Redesigning an antibody against an SMI1 / KNR4 family protein

The starting design is an antibody Fv that sits across helices, strands and loops of its target, an SMI1 / KNR4 family protein from Pseudomonadota. All structures and binding outcomes described here come from computation, not from measurement.

Target sequence: MELGARLPHDYRESMKTDNGGEATIEEDDWELYPIKDNSDRKRLARTCNHIIAETKACFGFGNFPHHALAIASNGLGDQMVFLKESEQFKPEVYVWLHETGEIKLLASSFAKLEKL

Starting design: VH: EVQLVQSGAEVKKPGSSVKVSCKASGYTFNKYTISWVRQAPGQGLEWMGEIIPIVGFAYYAQKFQGRVTITADESTSTAYMELSSLRSEDTAVYYCARRLSPVSEIFYWGQGTLVTVSS VL: NFMLTQPHSVSESPGKTVTISCTRSSGRIGKNTLQWYQQRPGSAPTTVIYRANYRASGVPDRFSGSIDSSSNSASLTISGLKTEDEADYYCQSHKISLRQDVFGGGTKLTVL

Predicted starting complex, target first:
């Protein structure tokens, strides 16, 4: 909710079921950032909204798009992102390539990823 | 050139606290995390936690949760690690370290700070 | 969380080859977040291998790294062993999404 736009439904439901974790697409592995979990006081104390923190850190790169939300990392510096459009994040999943700043379509929706 | 220069050795009594500083130079301080790793005499490396200076978020290993506080001061380009309720087993060399890129492997290491906890 | 397990010590003669293992206790061992450090007495660690099999600048090509998915482990291999290779070696992995680093227990390499 602090994002200024609604997250894709399939992504929200996946993270409610299993917050964070790993996802794979075409044999490329991604570590998903956790989102805030306020289901009880203990979980709230142990979790933070990593997608917001990591996205703010990405803005420090200088060429990270201001309408992008980082949701996962491959460990090389590249980011899996949703792109904001108006009051919603588009359902498509993109990769931001840190070396070039290029944005490429990775999947038509989060549900297309194999979550491990 | 990236440099991490730590504060000098300290001798502490059990039950007290220690705060080790790590002054960074040669890069844009708040773009990169600073990690803290310790090593007790004759033992291995142990990750304690890290801070993302641009957002001020710190992350801790479970073992140290509640006893360690990691902070950063952008105006002085300095990170700090404070460990409270010291015990003899906290005697160690404490290292600060920076990752090669904002989200990748630890690569740059400070010189280490020996903290001795003795009665 | 997970643990990385290394043998406590290994020894071998100059000119020979040694392999140091690093086994991850849970979750898949990943190439992108697996590093090896060398540490000599009294010194800070230095990187020898990053992202499982890339040598850091200045590291001789007799150092190599690999991943074995079936055993969920990584290996550091040092061929043509020299007395200067005598050091402690640590594997390390990074859980990026949780911002947690885990070091292996370390392996003392003795060159006899």
């Amino acid at each position: 909710m602090e994002l200024g736009a609604r997250l894709p439904h399939d992504y929200r439901e996946s993270m409610k079921t299993d917050n964070g974790g790993e996802a794979t697409i075409e044999e490329d592995d991604w570590e998903l950032y956790p989102i805030k979990d306020n289901s009880d006081r203990k979980r709230l104390a142990r979790t933070c909204n990593h997608i917001i923190a990591e996205t703010k850190a990405c803005f420090g790169f200088g060429n990270f798009p201001h309408h992008a939300l980082a949701i996962a990392s491959n460990g090389l510096g590249d980011q899996m992102v949703f792109l904001k459009e108006s009051e919603q994040f588009k359902p498509e999943v993109y990769v931001w390539l840190h070396e070039t700043g290029e944005i490429k379509l990775l999947a038509s929706s989060f549900a297309k990823l194999e979550k491990l | 050139e990236v440099q991490l220069v730590q504060s000098g050795a300290e001798v502490k009594k059990p039950g007290s606290s220690v705060k080790v500083s790590c002054k960074a130079s040669g890069y844009t301080f708040n773009k990169y995390t600073i990690s803290w790793v310790r090593q007790a005499p004759g033992q291995g490396l142990e990750w304690m936690g890290e801070i993302i200076p641009i957002v001020g978020f710190a992350y801790y290993a479970q073992k140290f949760q509640g006893r360690v506080t990691i902070t950063a001061d952008e105006s002085t380009s300095t990170a700090y690690m404070e460990l409270s309720s010291l015990r003899s087993e906290d005697t160690a060399v404490y290292y600060c370290a920076r990752r090669l890129s904002p989200v990748s492997e630890i690569f740059y290491w400070g010189q280490g700070t020996l903290v001795t906890v003795s009665s | 969380n997970f643990m990385l397990t290394q043998p406590h010590s290994v020894s071998e003669s100059p000119g020979k080859t040694v392999t140091i293992s690093c086994t991850r206790s849970s979750g898949r061992i990943g190439k992108n977040t697996l590093q090896w450090y060398q540490q000599r007495p009294g010194s800070a660690p230095t990187t020898v291998i990053y992202r499982a099999n890339y040598r850091a600048s200045g590291v001789p090509d007799r150092f190599s790294g690999s991943i074995d998915s079936s055993s969920n482990s990584a290996s550091l291999t040092i061929s043509g062993l020299k007395t200067e290779d005598e050091a402690d070696y640590y594997c390390q992995s990074h859980k990026i999404s949780l911002r947690q680093d885990v070091f292996g227990g370390g392996t003392k390499l003795t060159v006899l």

Residues are numbered sequentially along each chain, not by an antibody scheme. The heavy chain covers the target's helical stretch from His50 to Phe61. The light chain lies against target Glu31, Tyr33, Pro34 and the loop from Asn74 to Leu76. Light-chain Arg28, Lys95 and Arg99 form salt bridges with target Asp29, Glu22 and Glu54, respectively. Each design is made from the best so far, called the incumbent, and compared with it.

1. What happens on swapping heavy-chain proline 102 to lysine and light-chain threonine 33 to leucine? The proline, in CDR-H3, rests on target Phe61; the threonine, in CDR-L1, grazes target Glu31 and Gly75. Result: A predicted loss, so the starting design stays. Lys102 pairs with target Glu54 and touches Ala57, Cys58 and Phe61, while Leu33 meets target Gly75. However, light-chain Ser97 and Leu98 lose their packing against target Tyr33 and Pro34. That may outweigh the new contacts, though neither swap can be blamed alone.

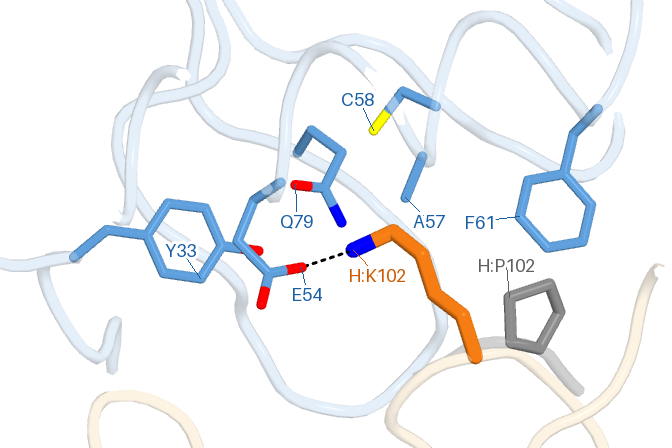
Heavy-chain proline 102 (gray) to lysine (orange), with target residues including Glu54, Ala57, Cys58 and Phe61 in blue. Throughout, dashed lines are the polar contacts of just the one model drawn; the text goes by what most predictions agree on, which may be fewer bonds.

2. What comes of swapping heavy-chain threonine 33 to alanine in CDR-H1 and glycine 56 to aspartate in CDR-H2? Neither has a lasting target contact. Result: Predicted binding is unchanged, and neither swap is kept. Light-chain Ile96 picks up target Asn74, but the new residues also make no steady contact, which probably explains the indifference.

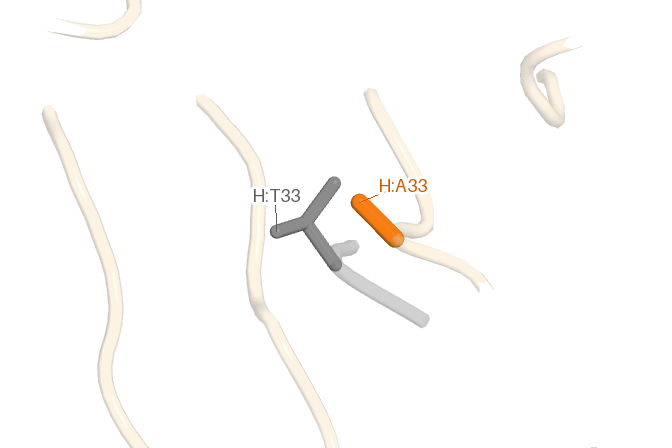
Heavy-chain threonine 33 to alanine, with no target residue near enough to show.

3. How does swapping heavy-chain isoleucine 52 to valine fare? This CDR-H2 residue brushes target Glu54 and Ala57. Result: The swap is predicted to be neutral and is set aside. Valine, one carbon smaller, still brushes Ala57, so little packing seems to be at stake.

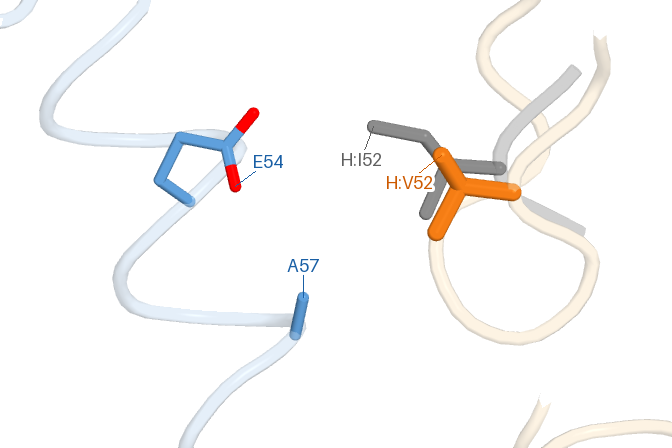
Heavy-chain isoleucine 52 to valine, beside target Glu54 and Ala57.

4. What about heavy-chain isoleucine 106 to leucine, at a CDR-H3 position without steady target contact? Result: It is predicted to be tolerated, with no advantage, and the incumbent stands. Leucine makes no steady contact either. Heavy-chain Val103 and light-chain Arg99 add packing against target Gly75 and Glu54, respectively, apparently to little effect.

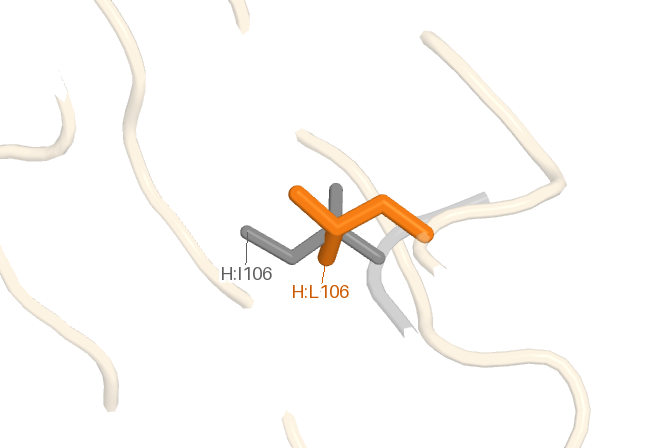
Heavy-chain isoleucine 106 to leucine, with no target residue close enough to draw.

5. What follows from swapping heavy-chain phenylalanine 57 to isoleucine together with proline 102 to lysine? The phenylalanine, in CDR-H2, lies against target Ala53, and the proline against target Phe61. Result: Predicted binding is improved, and both swaps enter the incumbent. Ile57 only skims Ala53, Lys102 keeps the Phe61 contact, and heavy-chain Val103 now reaches target Leu76. Removing the rigid proline may let CDR-H3 settle onto that hydrophobic side chain, but this design does not separate the two swaps.

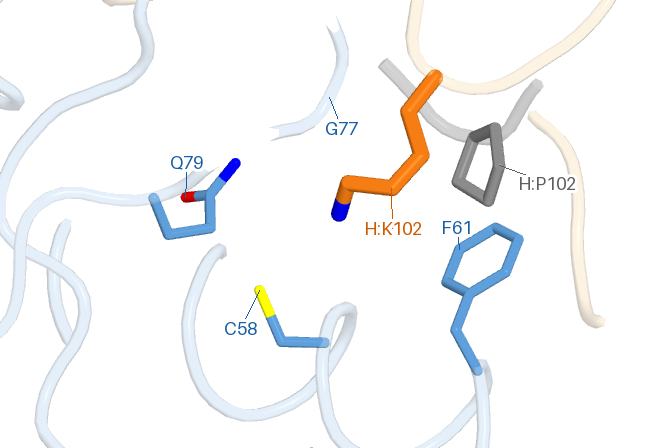
Heavy-chain proline 102 to lysine, among target Cys58, Phe61, Gly77 and Gln79.

6. What is the effect of swapping heavy-chain isoleucine 57 to tyrosine and lysine 102 to proline? The isoleucine skims target Ala53, and the lysine leans on target Phe61. Result: The pair is predicted to be deleterious and is dropped. Tyr57 restores packing with Ala53 and Pro102 still meets Phe61, but heavy-chain Val103 lets go of target Leu76. An aromatic ring at 57 with proline at 102 resembles the start and may share its limitations.

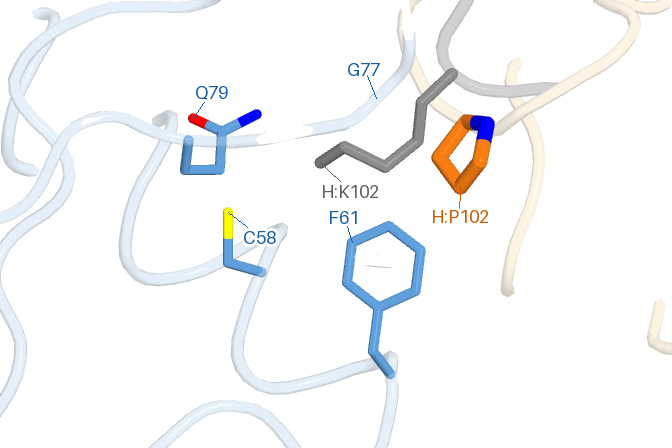
Heavy-chain lysine 102 to proline, with target Cys58, Phe61, Gly77 and Gln79.

7. What if heavy-chain lysine 102 to proline is paired with light-chain histidine 94 to tyrosine? The lysine contacts target Phe61; the histidine, in CDR-L3, just reaches target Glu31. Result: Predicted binding is reduced, so the incumbent holds. Tyr94 hydrogen-bonds to the backbone of target Gly75 and Pro102 retains Phe61, yet heavy-chain Val103 again loses target Leu76. Proline is the likely cause, being common to this design and the previous one, although neither isolates it.

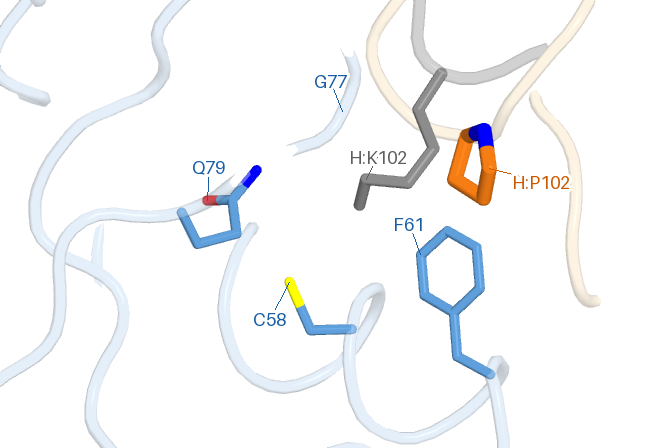
Heavy-chain lysine 102 to proline, near target Cys58, Phe61, Gly77 and Gln79.

8. How does the interface respond to swapping light-chain serine 97 to phenylalanine? This CDR-L3 serine nestles against target Glu31 and Tyr33, hydrogen-bonding to Glu31 and His50 through its backbone and to Glu31 through its hydroxyl. Result: The swap is predicted to be damaging, and serine stays. Phe97 adds contact with target Pro34 but loses the hydroxyl bond and the bond to His50. Heavy-chain Val103 also leaves target Leu76, and light-chain Arg28 loses a salt bridge with target Glu22. Extra hydrophobic surface seems a poor exchange for these interactions.

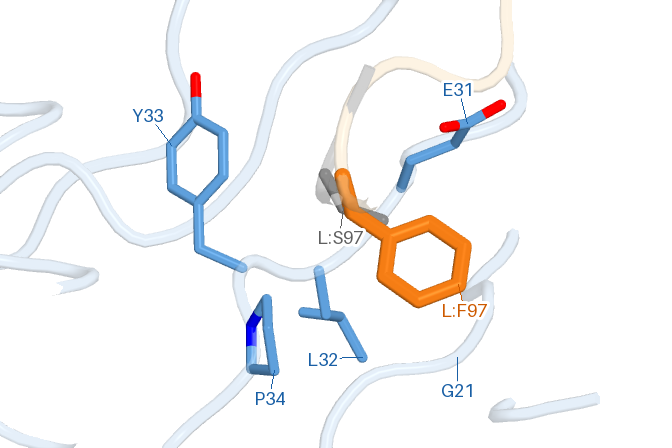
Light-chain serine 97 to phenylalanine, with target Glu31, Leu32, Tyr33 and Pro34.

9. What does swapping heavy-chain valine 55 to alanine do? The valine, in CDR-H2, sits against target Ala53, Lys56 and Ala57. Result: Predicted binding is unchanged, and valine is retained. Alanine only grazes those residues, while light-chain Lys95 gains a salt bridge with target Glu31. Either the packing matters little or the new bridge offsets its loss.

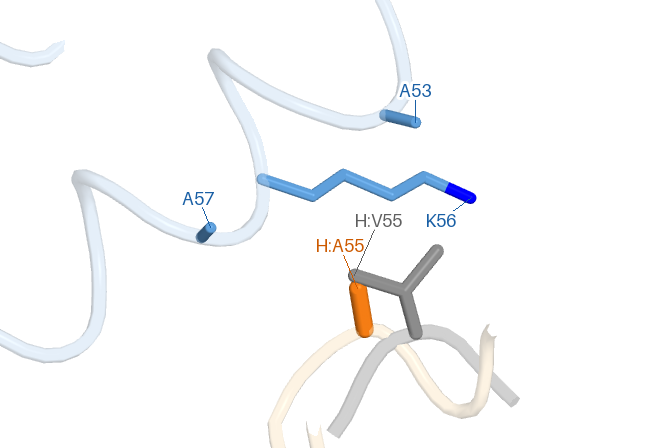
Heavy-chain valine 55 to alanine, facing target Ala53, Lys56 and Ala57.

10. How does swapping light-chain lysine 95 to glycine turn out? This CDR-L3 lysine forms a salt bridge with target Glu22. Result: A large predicted loss leaves the incumbent in place. Glycine makes only glancing contact with target Glu31, and heavy-chain Val103 parts from target Leu76. The acidic patch probably needs a positive partner, and glycine may also loosen the loop.

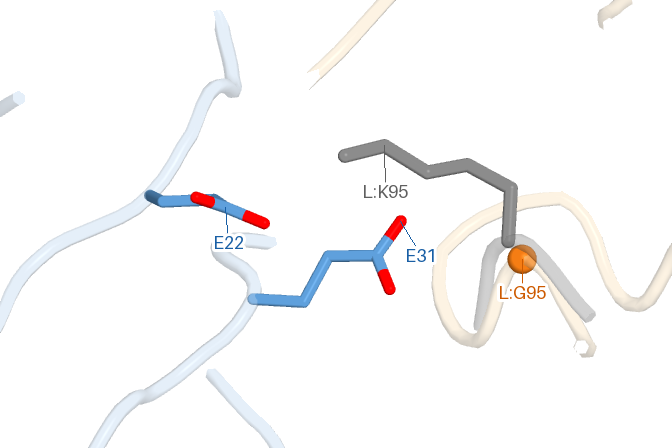
Light-chain lysine 95 to glycine, near target Glu22 and Glu31.

11. What happens on swapping heavy-chain lysine 102 to isoleucine? The lysine lies against target Phe61. Result: This is predicted to be deleterious, so lysine remains. Isoleucine touches both target Ala57 and Phe61, but heavy-chain Val103 loses target Leu76. Simply avoiding proline thus seems insufficient; lysine's length, flexibility or charge probably matters too.

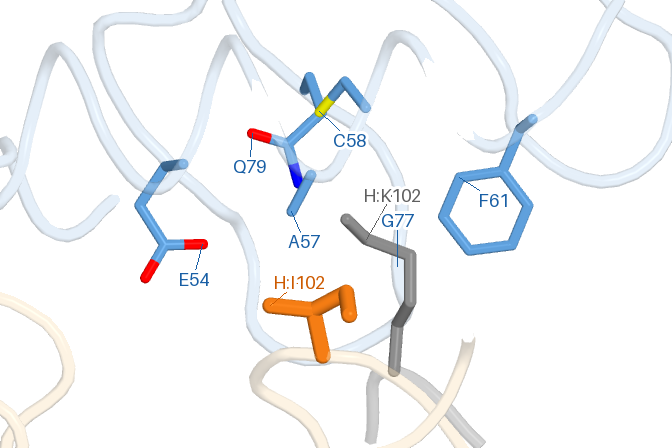
Heavy-chain lysine 102 to isoleucine, with target residues including Glu54, Ala57 and Phe61.

12. What comes of swapping light-chain serine 97 to isoleucine? The serine hydrogen-bonds to target Glu31 and His50 and touches Tyr33. Result: Predicted binding is reduced, and the swap is discarded. Like phenylalanine, isoleucine reaches target Pro34 but forfeits the His50 bond and the side-chain bond to Glu31. Elsewhere, heavy-chain Ile54 gains target Gly60 and Phe61, and light-chain Asn32 bonds to target Asp28, without making up the difference. Both replacements suggest that this site prefers a small, polar residue.

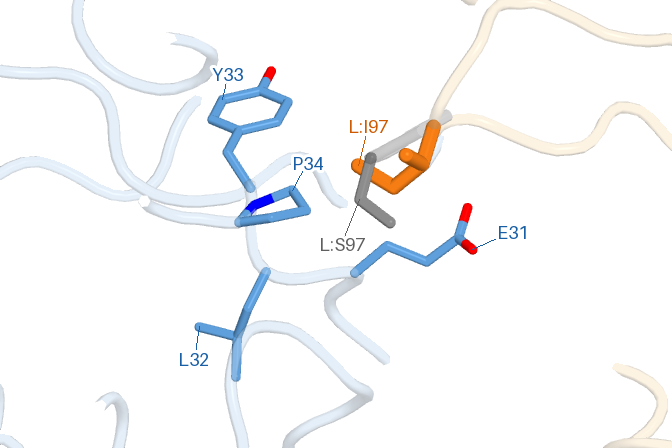
Light-chain serine 97 to isoleucine, beside target Glu31, Leu32, Tyr33 and Pro34.

13. How does heavy-chain isoleucine 52 to valine fare in the present incumbent? The isoleucine still brushes target Glu54 and Ala57. Result: A predicted gain, and valine is carried forward. It lightly touches Ala57, while light-chain Lys95 gains a salt bridge with target Glu31. That bridge also appears in designs 1 and 9 without a gain, so the contacts do not settle the cause. Since the same swap is neutral in design 3, its value appears to depend on the intervening swaps at heavy-chain 57 and 102.

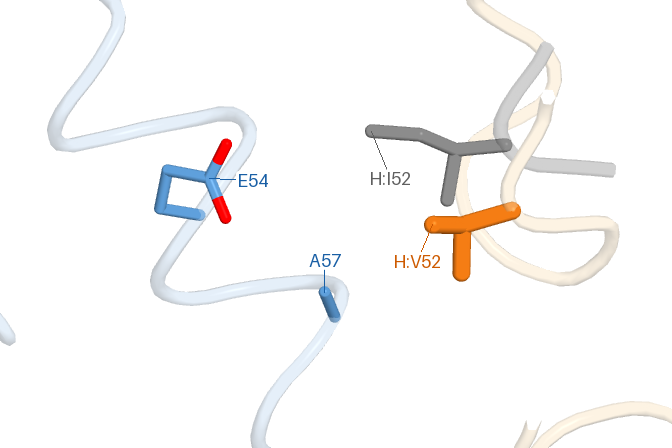
Heavy-chain isoleucine 52 to valine, with target Glu54 and Ala57.

14. What about swapping heavy-chain serine 101 to valine? This CDR-H3 serine makes faint contact with target Ala57 and Phe61. Result: The swap is predicted to be advantageous and joins the incumbent. Val101 presses against Phe61, and heavy-chain Lys102 gains a backbone-to-backbone hydrogen bond with target Gly77. Heavy-chain Ile54 picks up target Ala57 as heavy-chain Val55 releases target Ala53. Valine probably suits the aromatic ring better than a hydroxyl does, and its branching may steady the loop.

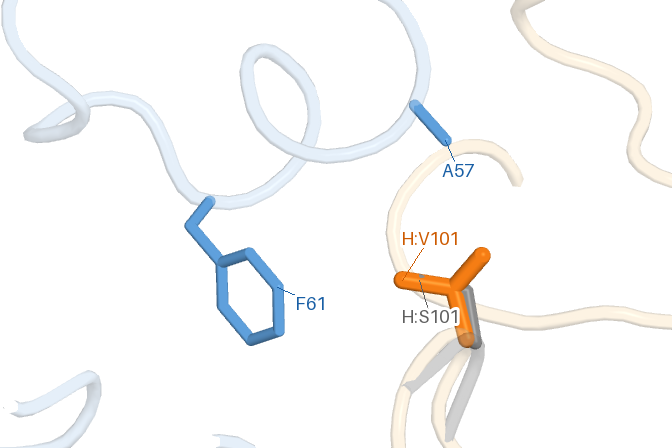
Heavy-chain serine 101 to valine, next to target Ala57 and Phe61.

15. What follows from swapping heavy-chain valine 103 to glutamine? The valine, in CDR-H3, rests on target Leu76. Result: The design is predicted to be neutral, so valine stays. Glutamine keeps that packing and hydrogen-bonds to target His98 and the Leu76 backbone. Other contacts shift, with gains at target His50 and Leu116 and losses at Phe59 and Phe61. The new hydrogen bonds may only repay the cost of stripping water from the amide.

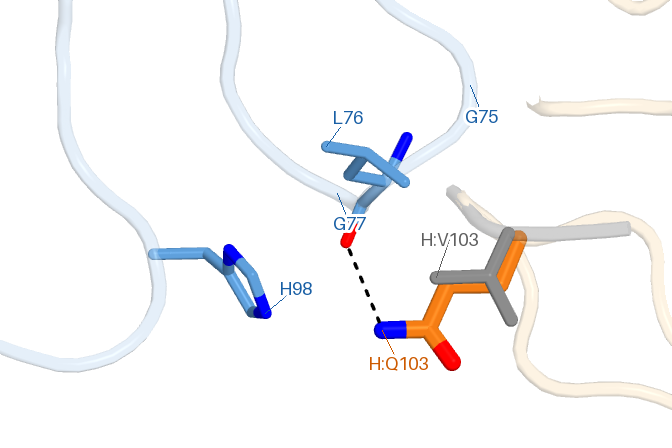
Heavy-chain valine 103 to glutamine, with target Gly75, Leu76, Gly77 and His98.

16. What does heavy-chain lysine 102 to proline do on its own? The lysine now forms a salt bridge with target Glu54, hydrogen-bonds to target Tyr33 and the backbones of Glu54 and Gly77, and lies along Phe61, Gly77 and Gln79. Result: Predicted binding is greatly reduced, and lysine is kept. Proline retains only the Phe61 contact. Heavy-chain Leu100 and Val101 both lose that ring, and heavy-chain Ile54 loses target Phe59; new contacts with target Gly60, Ser73 and Leu116 do not compensate. Lacking both a charge and a backbone NH, proline cannot reproduce the polar network, and it probably distorts the loop as well.

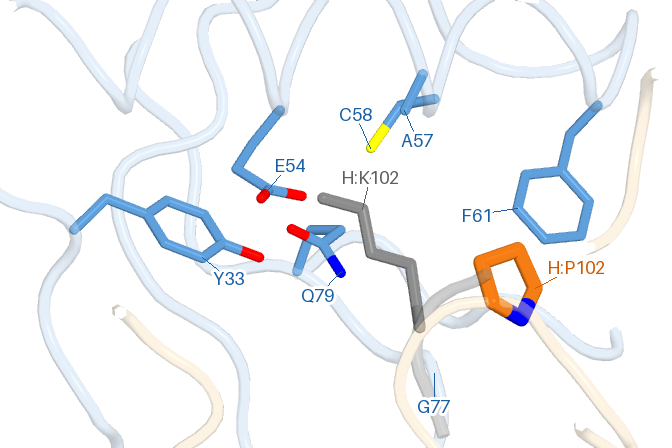
Heavy-chain lysine 102 to proline, with target residues including Tyr33, Glu54, Phe61, Gly77 and Gln79.

The best overall is design 14, a large predicted gain over the start, with a confidently modelled interface. It carries four heavy-chain swaps: isoleucine 52 to valine, phenylalanine 57 to isoleucine, serine 101 to valine and proline 102 to lysine. The light chain is unchanged.

Final design: VH: EVQLVQSGAEVKKPGSSVKVSCKASGYTFNKYTISWVRQAPGQGLEWMGEIVPIVGIAYYAQKFQGRVTITADESTSTAYMELSSLRSEDTAVYYCARRLVKVSEIFYWGQGTLVTVSS VL: NFMLTQPHSVSESPGKTVTISCTRSSGRIGKNTLQWYQQRPGSAPTTVIYRANYRASGVPDRFSGSIDSSSNSASLTISGLKTEDEADYYCQSHKISLRQDVFGGGTKLTVL

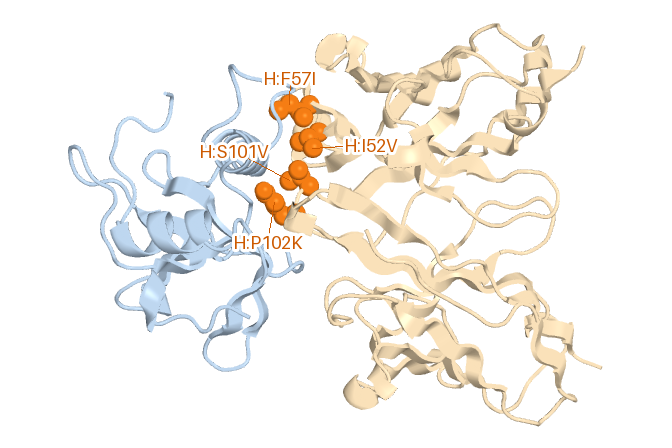
The whole final complex, with the target pale blue, the binder pale orange and side chains that differ from the start as orange spheres.

For this target, the predictions favor a CDR-H3 that combines hydrophobic packing with a long, positive side chain. Heavy-chain Leu100 and Val101 cover target Phe61, while heavy-chain Lys102 links target Glu54, Tyr33 and Gly77. Heavy-chain position 103 meets target Leu76, where valine and glutamine do about equally well. In CDR-H2, valine is favored at heavy-chain 52 once Ile57 and Lys102 are present, although the contribution of Ile57 is never isolated.

In CDR-L3, the predictions favor a positive charge at light-chain 95, facing target Glu22, and a small, hydrogen-bonding serine at light-chain 97, beside target Glu31 and His50. They disfavor glycine at light-chain 95, bulky hydrophobic residues at light-chain 97, and proline or isoleucine at heavy-chain 102. Added packing is not expected to repay the loss of polar interactions at these positions.